Mutating a minibinder against a bacterial N-acetyltransferase

The target, bacterial probable N-acetyltransferase 14: MLTFECISQFPRGTLADHLADAYSFSADCRTYWAQDWREYDDFFFAHPRIADRCGFVTVLDGMPVGHITWDPRSAPDLVILGHNCIRTAYKGQGLGKAQLQEAIRRIRMTGARRITVTTNALLLPAQRNYEGAGFIRQGERENTETPFAGSYIDYELML

The starting 65-residue binder: DDDDLWDAFLSGDIDDDVLEALLDASPDDITDPEARRLYRLWALFFMGPGNPEYRRRRRRRRRRR

In silico complex, binder last:
């Protein structure tokens, strides 16, 4: 059974752990972002009412398998997706698509006019999921400052 | 100071009632200077590394090291 649960119901560290797992292929990336992921997790667990309005944890058969967050501060004009990840062991089962669709459903219910997201050119599954959900590629920007070498790819979904 | 405000976000020193009010307000209706500063810096916590505001914050921290 697939459910989408409040972030505040999970242990502190859950969000950072999902991101570290998503970059398990690269120690350099984990080292580069470890502090950023810790701060992100600290923020959401220090502010449970914000976390519960602006994201969720995806649960499959009682197991937390990933999460997604979004920034609604420019609503109703714009909502910006934050991190969006599925644990490596659970990839390839359509869970990333289901997670994204539920986030879009919640954001649409708030009356938002559009959603944007930025991903990496090397993350082909994420690109396919955004395009499959109706996001339109807006452009590509250079990325010369991180150990994850792909360009940034910007997407937009009009609601 | 933006670093002090950043630390306040991470420690939970900023009340959820304040943060929720900022989510519910129109940006044009936020007139208090400290509330506007809080509102702008808050975006950094939602953002991934592709966001320009996140990259500016990250570069600032790296220069300090």
């Amino acid at each position: 059974m697939l459910t989408f649960e409040c972030i505040s119901q999970f242990p502190r560290g859950t969000l950072a752990d999902h991101l570290a797992d998503a970059y398990s292929f690269s120690a350099d990336c984990r080292t580069y972002w470890a502090q950023d992921w810790r701060e992100y997790d600290d923020f959401f667990f220090a502010h449970p009412r914000i976390a519960d309005r602006c994201g969720f944890v995806t649960v499959l058969d009682g197991m937390p398998v990933g999460h997604i967050t979004w920034d609604p501060r420019s609503a109703p004009d714009l909502v910006i997706l934050g991190h969006n990840c599925i644990r490596t062991a659970y990839k390839g089962q359509g869970l990333g698509k289901a997670q994204l669709q539920e986030a879009i459903r919640r954001i649409r219910m708030t009356g938002a006019r559009r959603i944007t997201v930025t991903t990496n050119a090397l993350l082909l599954p994420a690109q396919r999921n955004y395009e499959g959900a109706g996001f339109i590629r807006q452009g590509e920007r250079e990325n010369t400052e991180t150990p994850f070498a792909g360009s940034y790819i910007d997407y937009e979904l009009m609601l | 100071d933006d670093d002090d405000l950043w630390d306040a976000f991470l420690s939970g020193d900023i009340d959820d009632d304040v943060l929720e009010a900022l989510l519910d307000a129109s940006p044009d209706d936020i007139t208090d200077p400290e509330a506007r500063r809080l509102y702008r810096l808050w975006a950094l916590f939602f953002m991934g590394p592709g966001n320009p505001e996140y990259r500016r914050r990250r570069r600032r921290r790296r220069r300090r090291r």

The site on the target included a helical stretch from Y32 to C54, mixing aromatic and charged side chains, along with strand and loop residues around W70 to R73, I80 to H83 and R141 to Y152. Structures and outcomes alike were computed rather than measured, with each effect judged by comparing predicted interfaces.

All mutations were in the binder, and each variant was compared with the baseline, meaning the best design so far. The starting binder had no reliable predicted placement on the target.

The first variant combined L19T and L23I in helix 2 with R58Q in helix 4, and the modelled interface deteriorated. Two leucines became beta-branched residues, which generally suit helices less well, and a positive charge was removed. Neither design docked convincingly, so contacts could not explain the result.

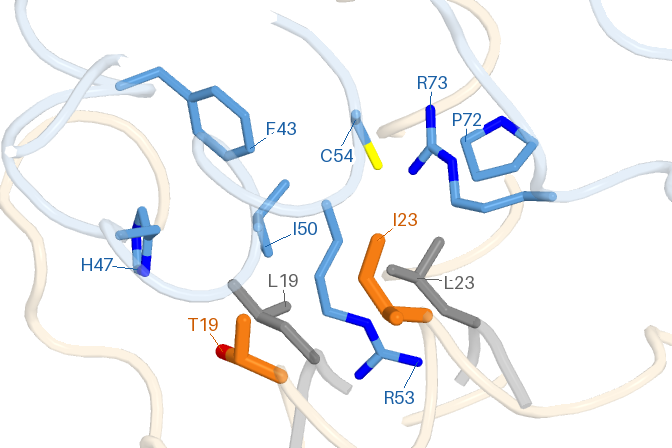
L23I and L19T near target F43, H47, I50 and R73, with old side chains gray, new ones orange and target residues blue. Each close-up shows one of several predicted models, with close polar atoms joined by dashes; the text goes by what most predictions agree on, which may be fewer bonds.

With A43Y in helix 3 and P49L in the following loop, the modelled interface also deteriorated. This added aromatic bulk and removed a proline's backbone restraint, but the placement remained too uncertain to blame either.

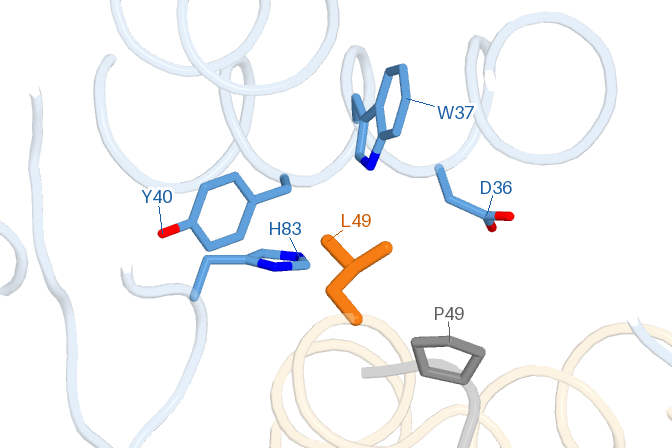
P49L with target D36, W37, Y40 and H83, the two models superimposed.

L10A in helix 1 and W42L in helix 3 left the modelled interface essentially unchanged. Trimming these two hydrophobic side chains produced no settled pose, and the starting sequence remained the baseline.

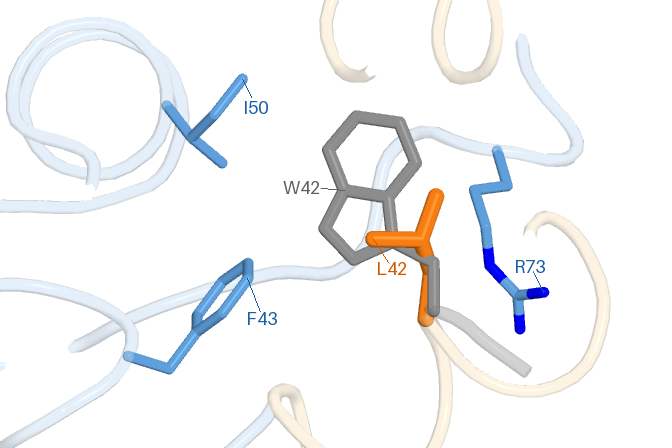
W42L beside target F43, I50 and R73.

Next came W6H, L23Y and R55Y, in helices 1, 2 and 4, and the modelled interface deteriorated. All three positions received polar aromatic rings, with no trustworthy contacts before or after.

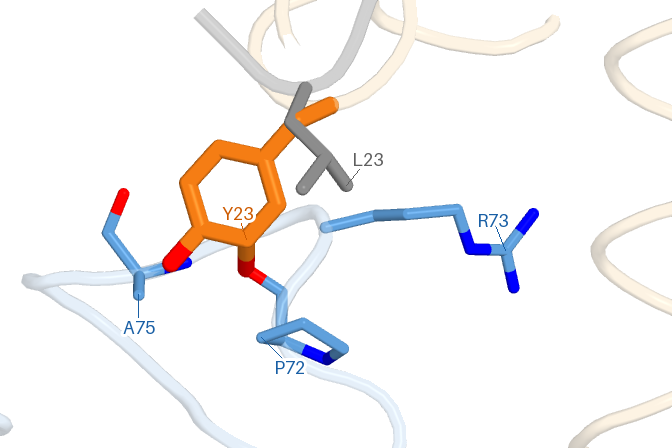
L23Y with target P72, R73 and A75, the two models superimposed.

A43L on its own made the modelled interface deteriorate. Both larger replacements for this helix 3 alanine had now appeared in poorer variants, perhaps because space was limited, though no dependable pose supported that inference.

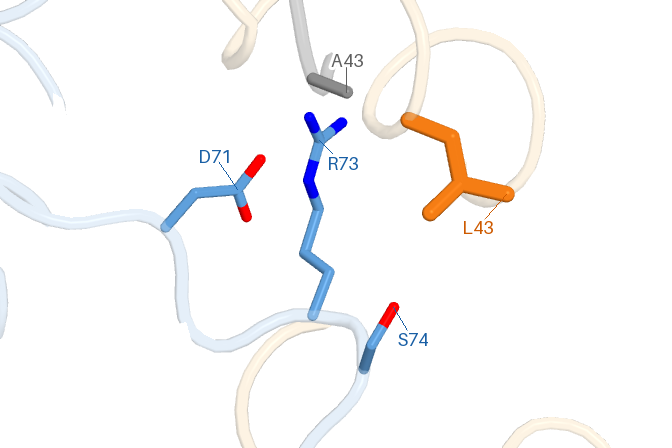
A43L near target D71, R73 and S74.

When L23Y was tried alone, the modelled interface again deteriorated. This isolated tyrosine as a poorer choice than leucine in the starting binder, although the uncertain docking hid the reason.

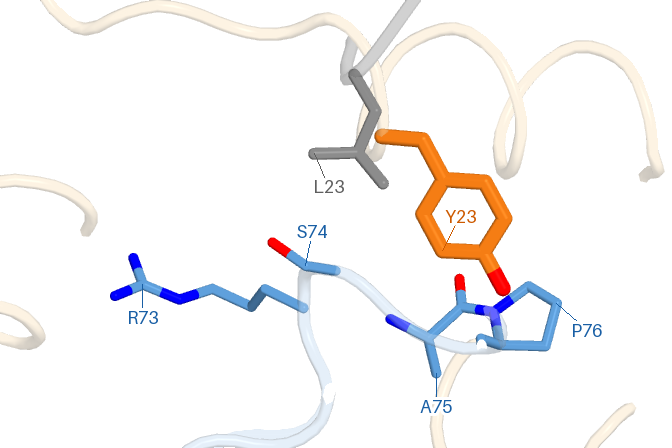
L23Y with target R73 to P76, the two models superimposed.

F45Y added a single hydroxyl to a ring in helix 3, and the modelled interface deteriorated. Extra size or polarity may have been unwelcome, but there were no reliable contacts to check.

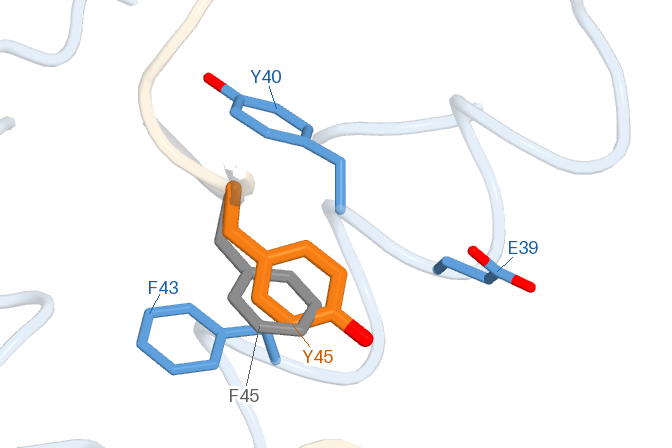
F45Y beside target E39, Y40 and F43.

Pairing D17E in helix 2 with F45D saw the modelled interface deteriorate too. One mutation merely lengthened an acid, while the other replaced a hydrophobic ring with a charge. The binder still lacked a clear position, and the two effects could not be separated.

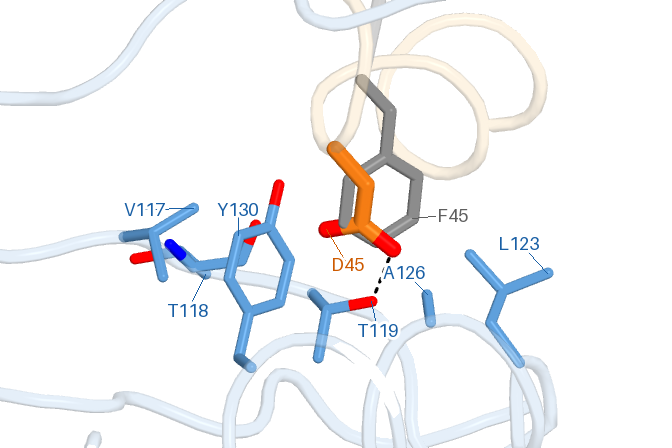
F45D with target T118, L123 and Y130, the two models superimposed.

D16Y exchanged an acid for an aromatic ring in helix 2, and the modelled interface deteriorated. With no credible pose to explain why, it too was dropped.

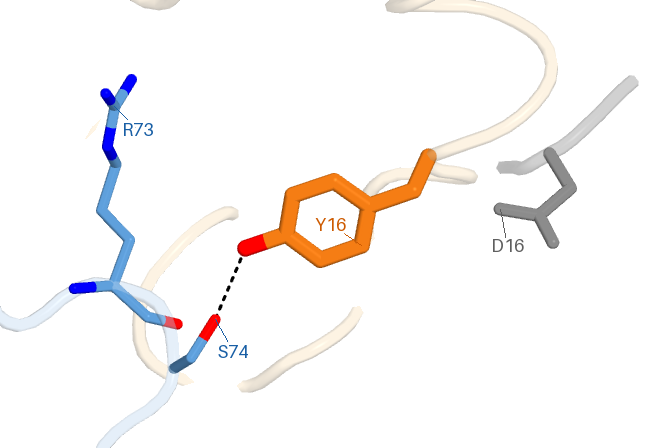
D16Y with target R73 and S74, the two models superimposed.

The variant carrying D16E and W42M improved the modelled interface greatly, and a well-defined pose appeared. Binder E16 lay against target H47, R49 and I50 and hydrogen bonded to the backbone of the latter two. Binder M42 rested on target F43 and R73. Glutamate reaches one methylene farther than aspartate, which plausibly let its carboxylate meet those backbone amides, while flexible methionine may have fitted more easily than tryptophan. Neither was isolated here, and both entered the new baseline.

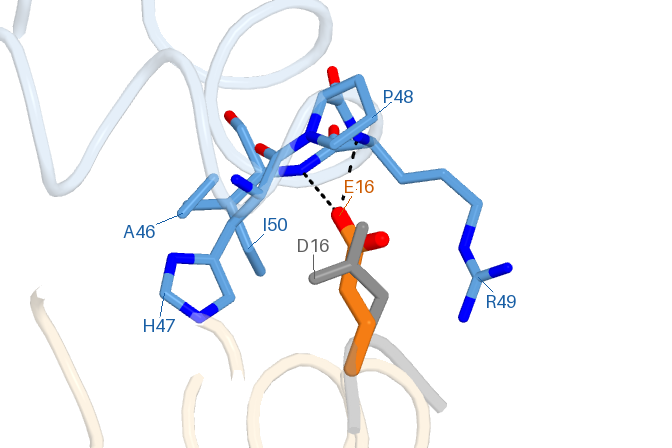
D16E against target A46 to I50.

D13E and G48P, both in loops, made no real difference to the modelled interface. Binder position 13 had no consistent partner with either acid. Position 48 went from grazing target G82 and H83 to grazing target L81 and H83, and binder R55 lost its packing on target Y152. Both mutated positions seemed peripheral, and the baseline stayed.

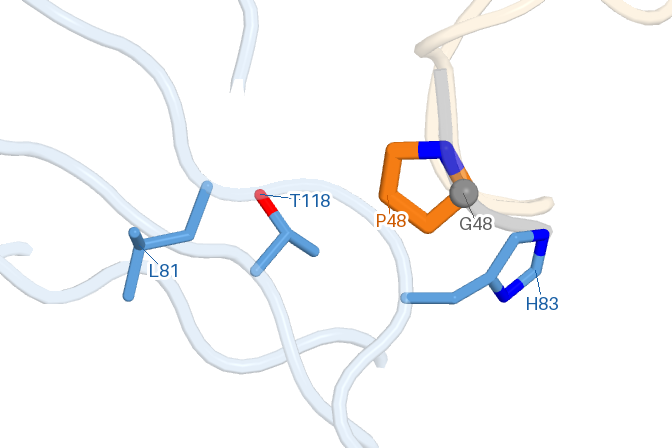
G48P near target L81, H83 and T118.

With L23W and F45Y together, the modelled interface deteriorated sharply, and the defined pose was lost. Binder L23 had nestled against target I50, R53, P72 and R73, and binder F45 against target E39 and F43. Larger rings may have crowded these contacts. That would fit the earlier single tyrosine mutations at both positions, but this pair could not show which mattered more.

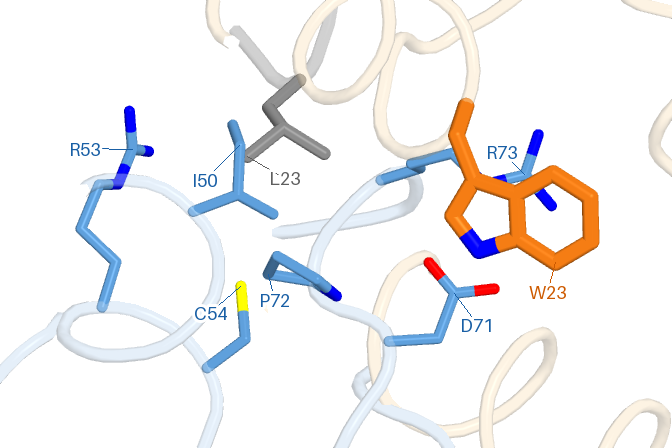
L23W with target I50, R53, P72 and R73, the two models superimposed.

D17N and F46N caused the modelled interface to deteriorate. Binder position 17 traded its salt bridge with target R49 for a hydrogen bond. Binder F46 in helix 3 had packed against target F44, C54, W70, D71 and P72, whereas asparagine touched only target G82. Nearby contacts shifted as well, with binder M47 reaching target D36 and H83 and binder M42 leaving target F43. A small polar amide was probably a poor filler for this largely hydrophobic pocket, though the lost charge could also have contributed.

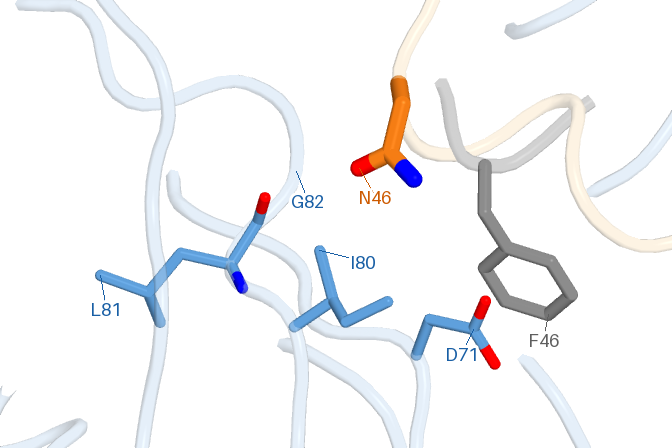
F46N with target D71, I80, L81 and G82, the two models superimposed.

After E20V in helix 2, the modelled interface was about the same. Binder E20 had formed salt bridges with target R49 and R53 and touched target I50, while valine only leaned on target R49. Binder E16, M42 and R55 also lost some packing. The salt bridges were apparently dispensable, perhaps because water competes for exposed charges and neighbouring acids remained. The baseline kept its glutamate.

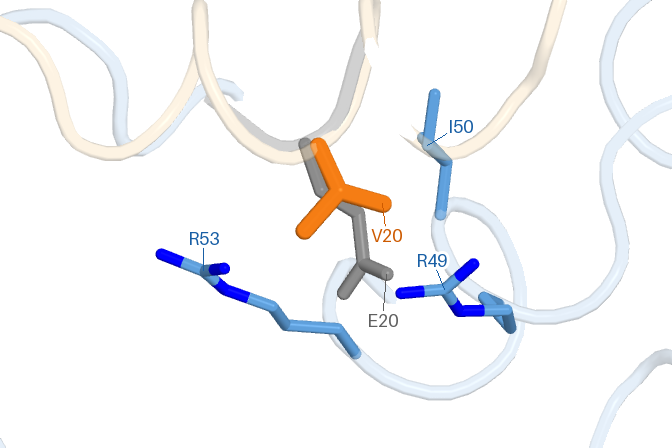
E20V facing target R49, I50 and R53.

Three mutations, Y39H in helix 3 and M47Q and N51S in the following loop, improved the modelled interface substantially. Binder H39 kept the tyrosine's packing and backbone hydrogen bond with target R73. Binder M47 had only brushed target H83, but glutamine hydrogen bonded to target D71 and packed against it and target I80. Binder S51 made slight contact with target I80, L81 and T118, where asparagine had no steady partner.

Elsewhere, binder Y54 gained a hydrogen bond to target W33 and binder R57 a salt bridge to target E39, while packing shifted around binder L23, M42 and F46. Glutamine can donate a hydrogen bond to a carboxylate, making M47Q an attractive explanation, but it was never isolated. All three were carried forward.

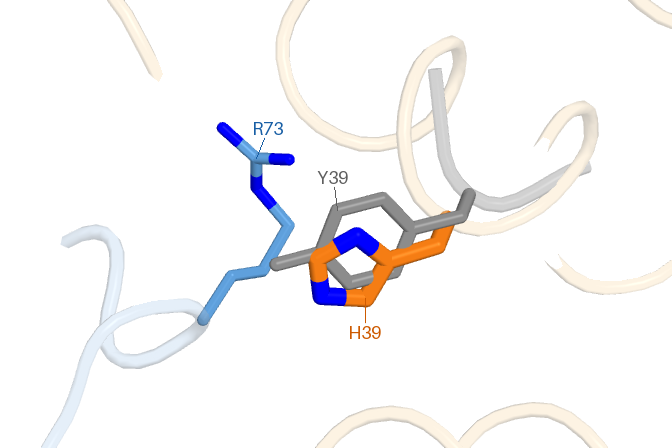
Y39H beside target R73.

The modelled interface responded to G12E in the first loop and R59L in helix 4 by deteriorating. Glycine had lightly touched target A46 and H47, whereas binder E12 packed on target A46 and formed a salt bridge with target R12. Binder F9 also gained a backbone hydrogen bond to target H47. Meanwhile, binder position 59 lost its contact with target Q35. That loss, or giving up glycine's backbone freedom, may have outweighed the new bonds.

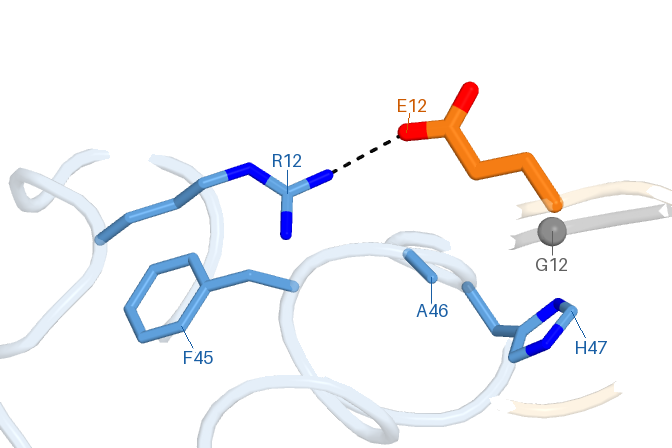
G12E near target R12, F45, A46 and H47.

E16Y alone made the modelled interface deteriorate severely. Tyrosine still touched target R49 and I50, but glutamate's hydrogen bonds to their backbone were gone, along with its salt bridge to target R49 and packing on target H47. Binder Y54 also lost its bond to target W33. Taken with the aspartate and tyrosine seen earlier, this suggested that position 16 needed both a carboxylate and enough reach to place it.

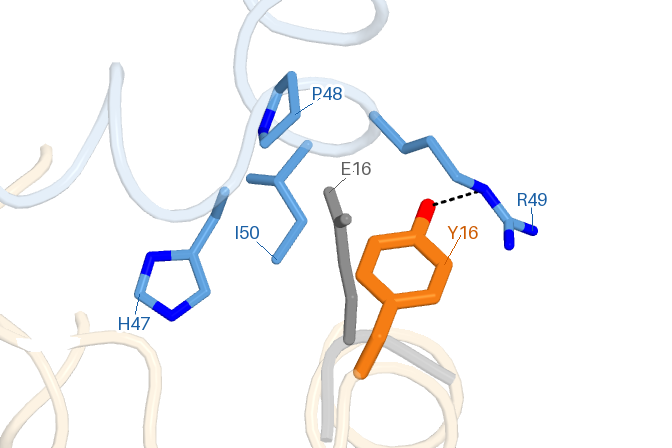
E16Y against target H47, P48, R49 and I50.

F45V improved the modelled interface and joined the baseline. Valine packed on target F43 just as phenylalanine had, so the local contacts did not explain the gain. Farther away, binder R55 packed on target Y152, binder R58 formed a salt bridge with target E39, and binder R62 hydrogen bonded to the backbone of target Y32. Binder L23, F46 and Y54 gave up contacts with target R53, R73 and W33, respectively. A smaller nonpolar residue may have let the binder settle differently, consistent with the poorer variants containing tyrosine or aspartate here.

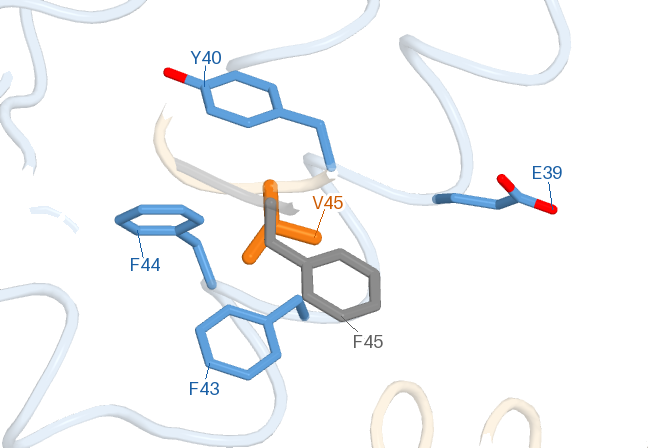
F45V beside target E39, Y40, F43 and F44.

With L10R, I14V and F46L, the modelled interface held roughly level. Binder R10 kept leucine's packing on target E39 and added a salt bridge to target D42 and a backbone hydrogen bond with target F43. Loop position 14 still only skimmed target H47. Binder L46 retained target F44, C54 and D71, exchanging F43, I50 and P72 for R73. Binder R58 lost its bridge to target E39, binder R62 left target Y32, and binder E53 came close to the like-charged target D71. Gains and losses may have cancelled, and none of the three was kept.

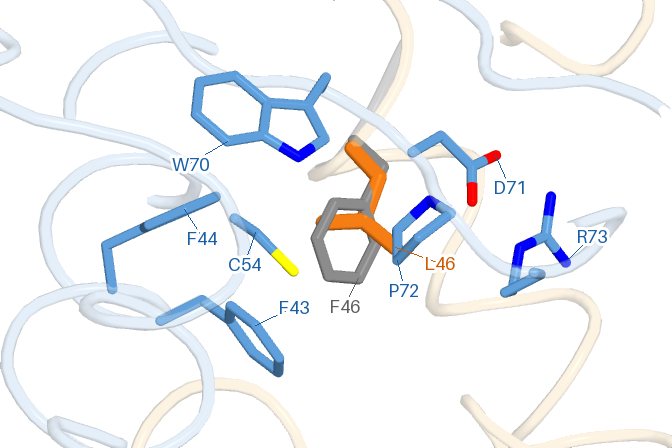
F46L among target F43, F44, C54 and W70 to R73.

The best design overall therefore carried D16E, Y39H, W42M, F45V, M47Q and N51S. Its modelled interface was confidently predicted and greatly improved over the start, although real binding remains unknown.

Its sequence: DDDDLWDAFLSGDIDEDVLEALLDASPDDITDPEARRLHRLMALVFQGPGSPEYRRRRRRRRRRR

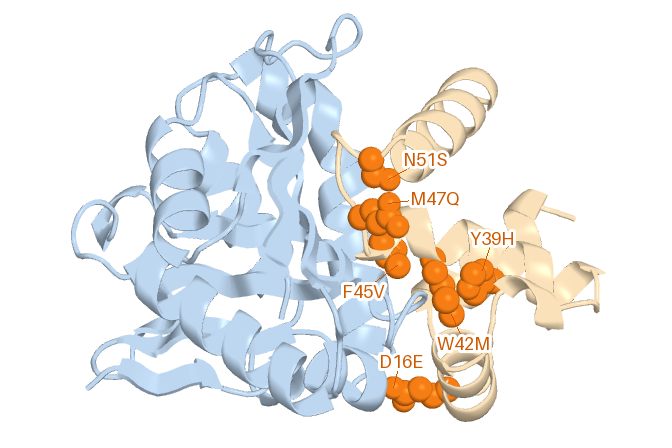
The whole final complex, with the target pale blue, the binder pale orange and side chains differing from the start as orange spheres.

For this target, the predictions favor glutamate at binder position 16, reaching the backbone of target R49 and I50. They also favor a hydrophobic centre, with binder L23 on target I50, P72 and R73, a small nonpolar residue at binder 45 on target F43, and binder F46 in the pocket around target F44 and C54. Leucine at 46 appeared tolerable in combination. Binder M42 and H39 against target R73, and binder Q47 bonding to target D71, had support only as parts of groups.

Around that centre, the model paired binder D17, E20 and D24 with target R49 and R53, and binder R55, R58 and R62 with target E145, E39 and D36. Individual salt bridges were less dependable guides, since binder E20 was replaceable and variants that added one did not always improve. The predictions argue against tyrosine at binder 16, 23 or 45 and, more tentatively, against tryptophan at 23, added bulk at 43, and small polar residues at 45 or 46.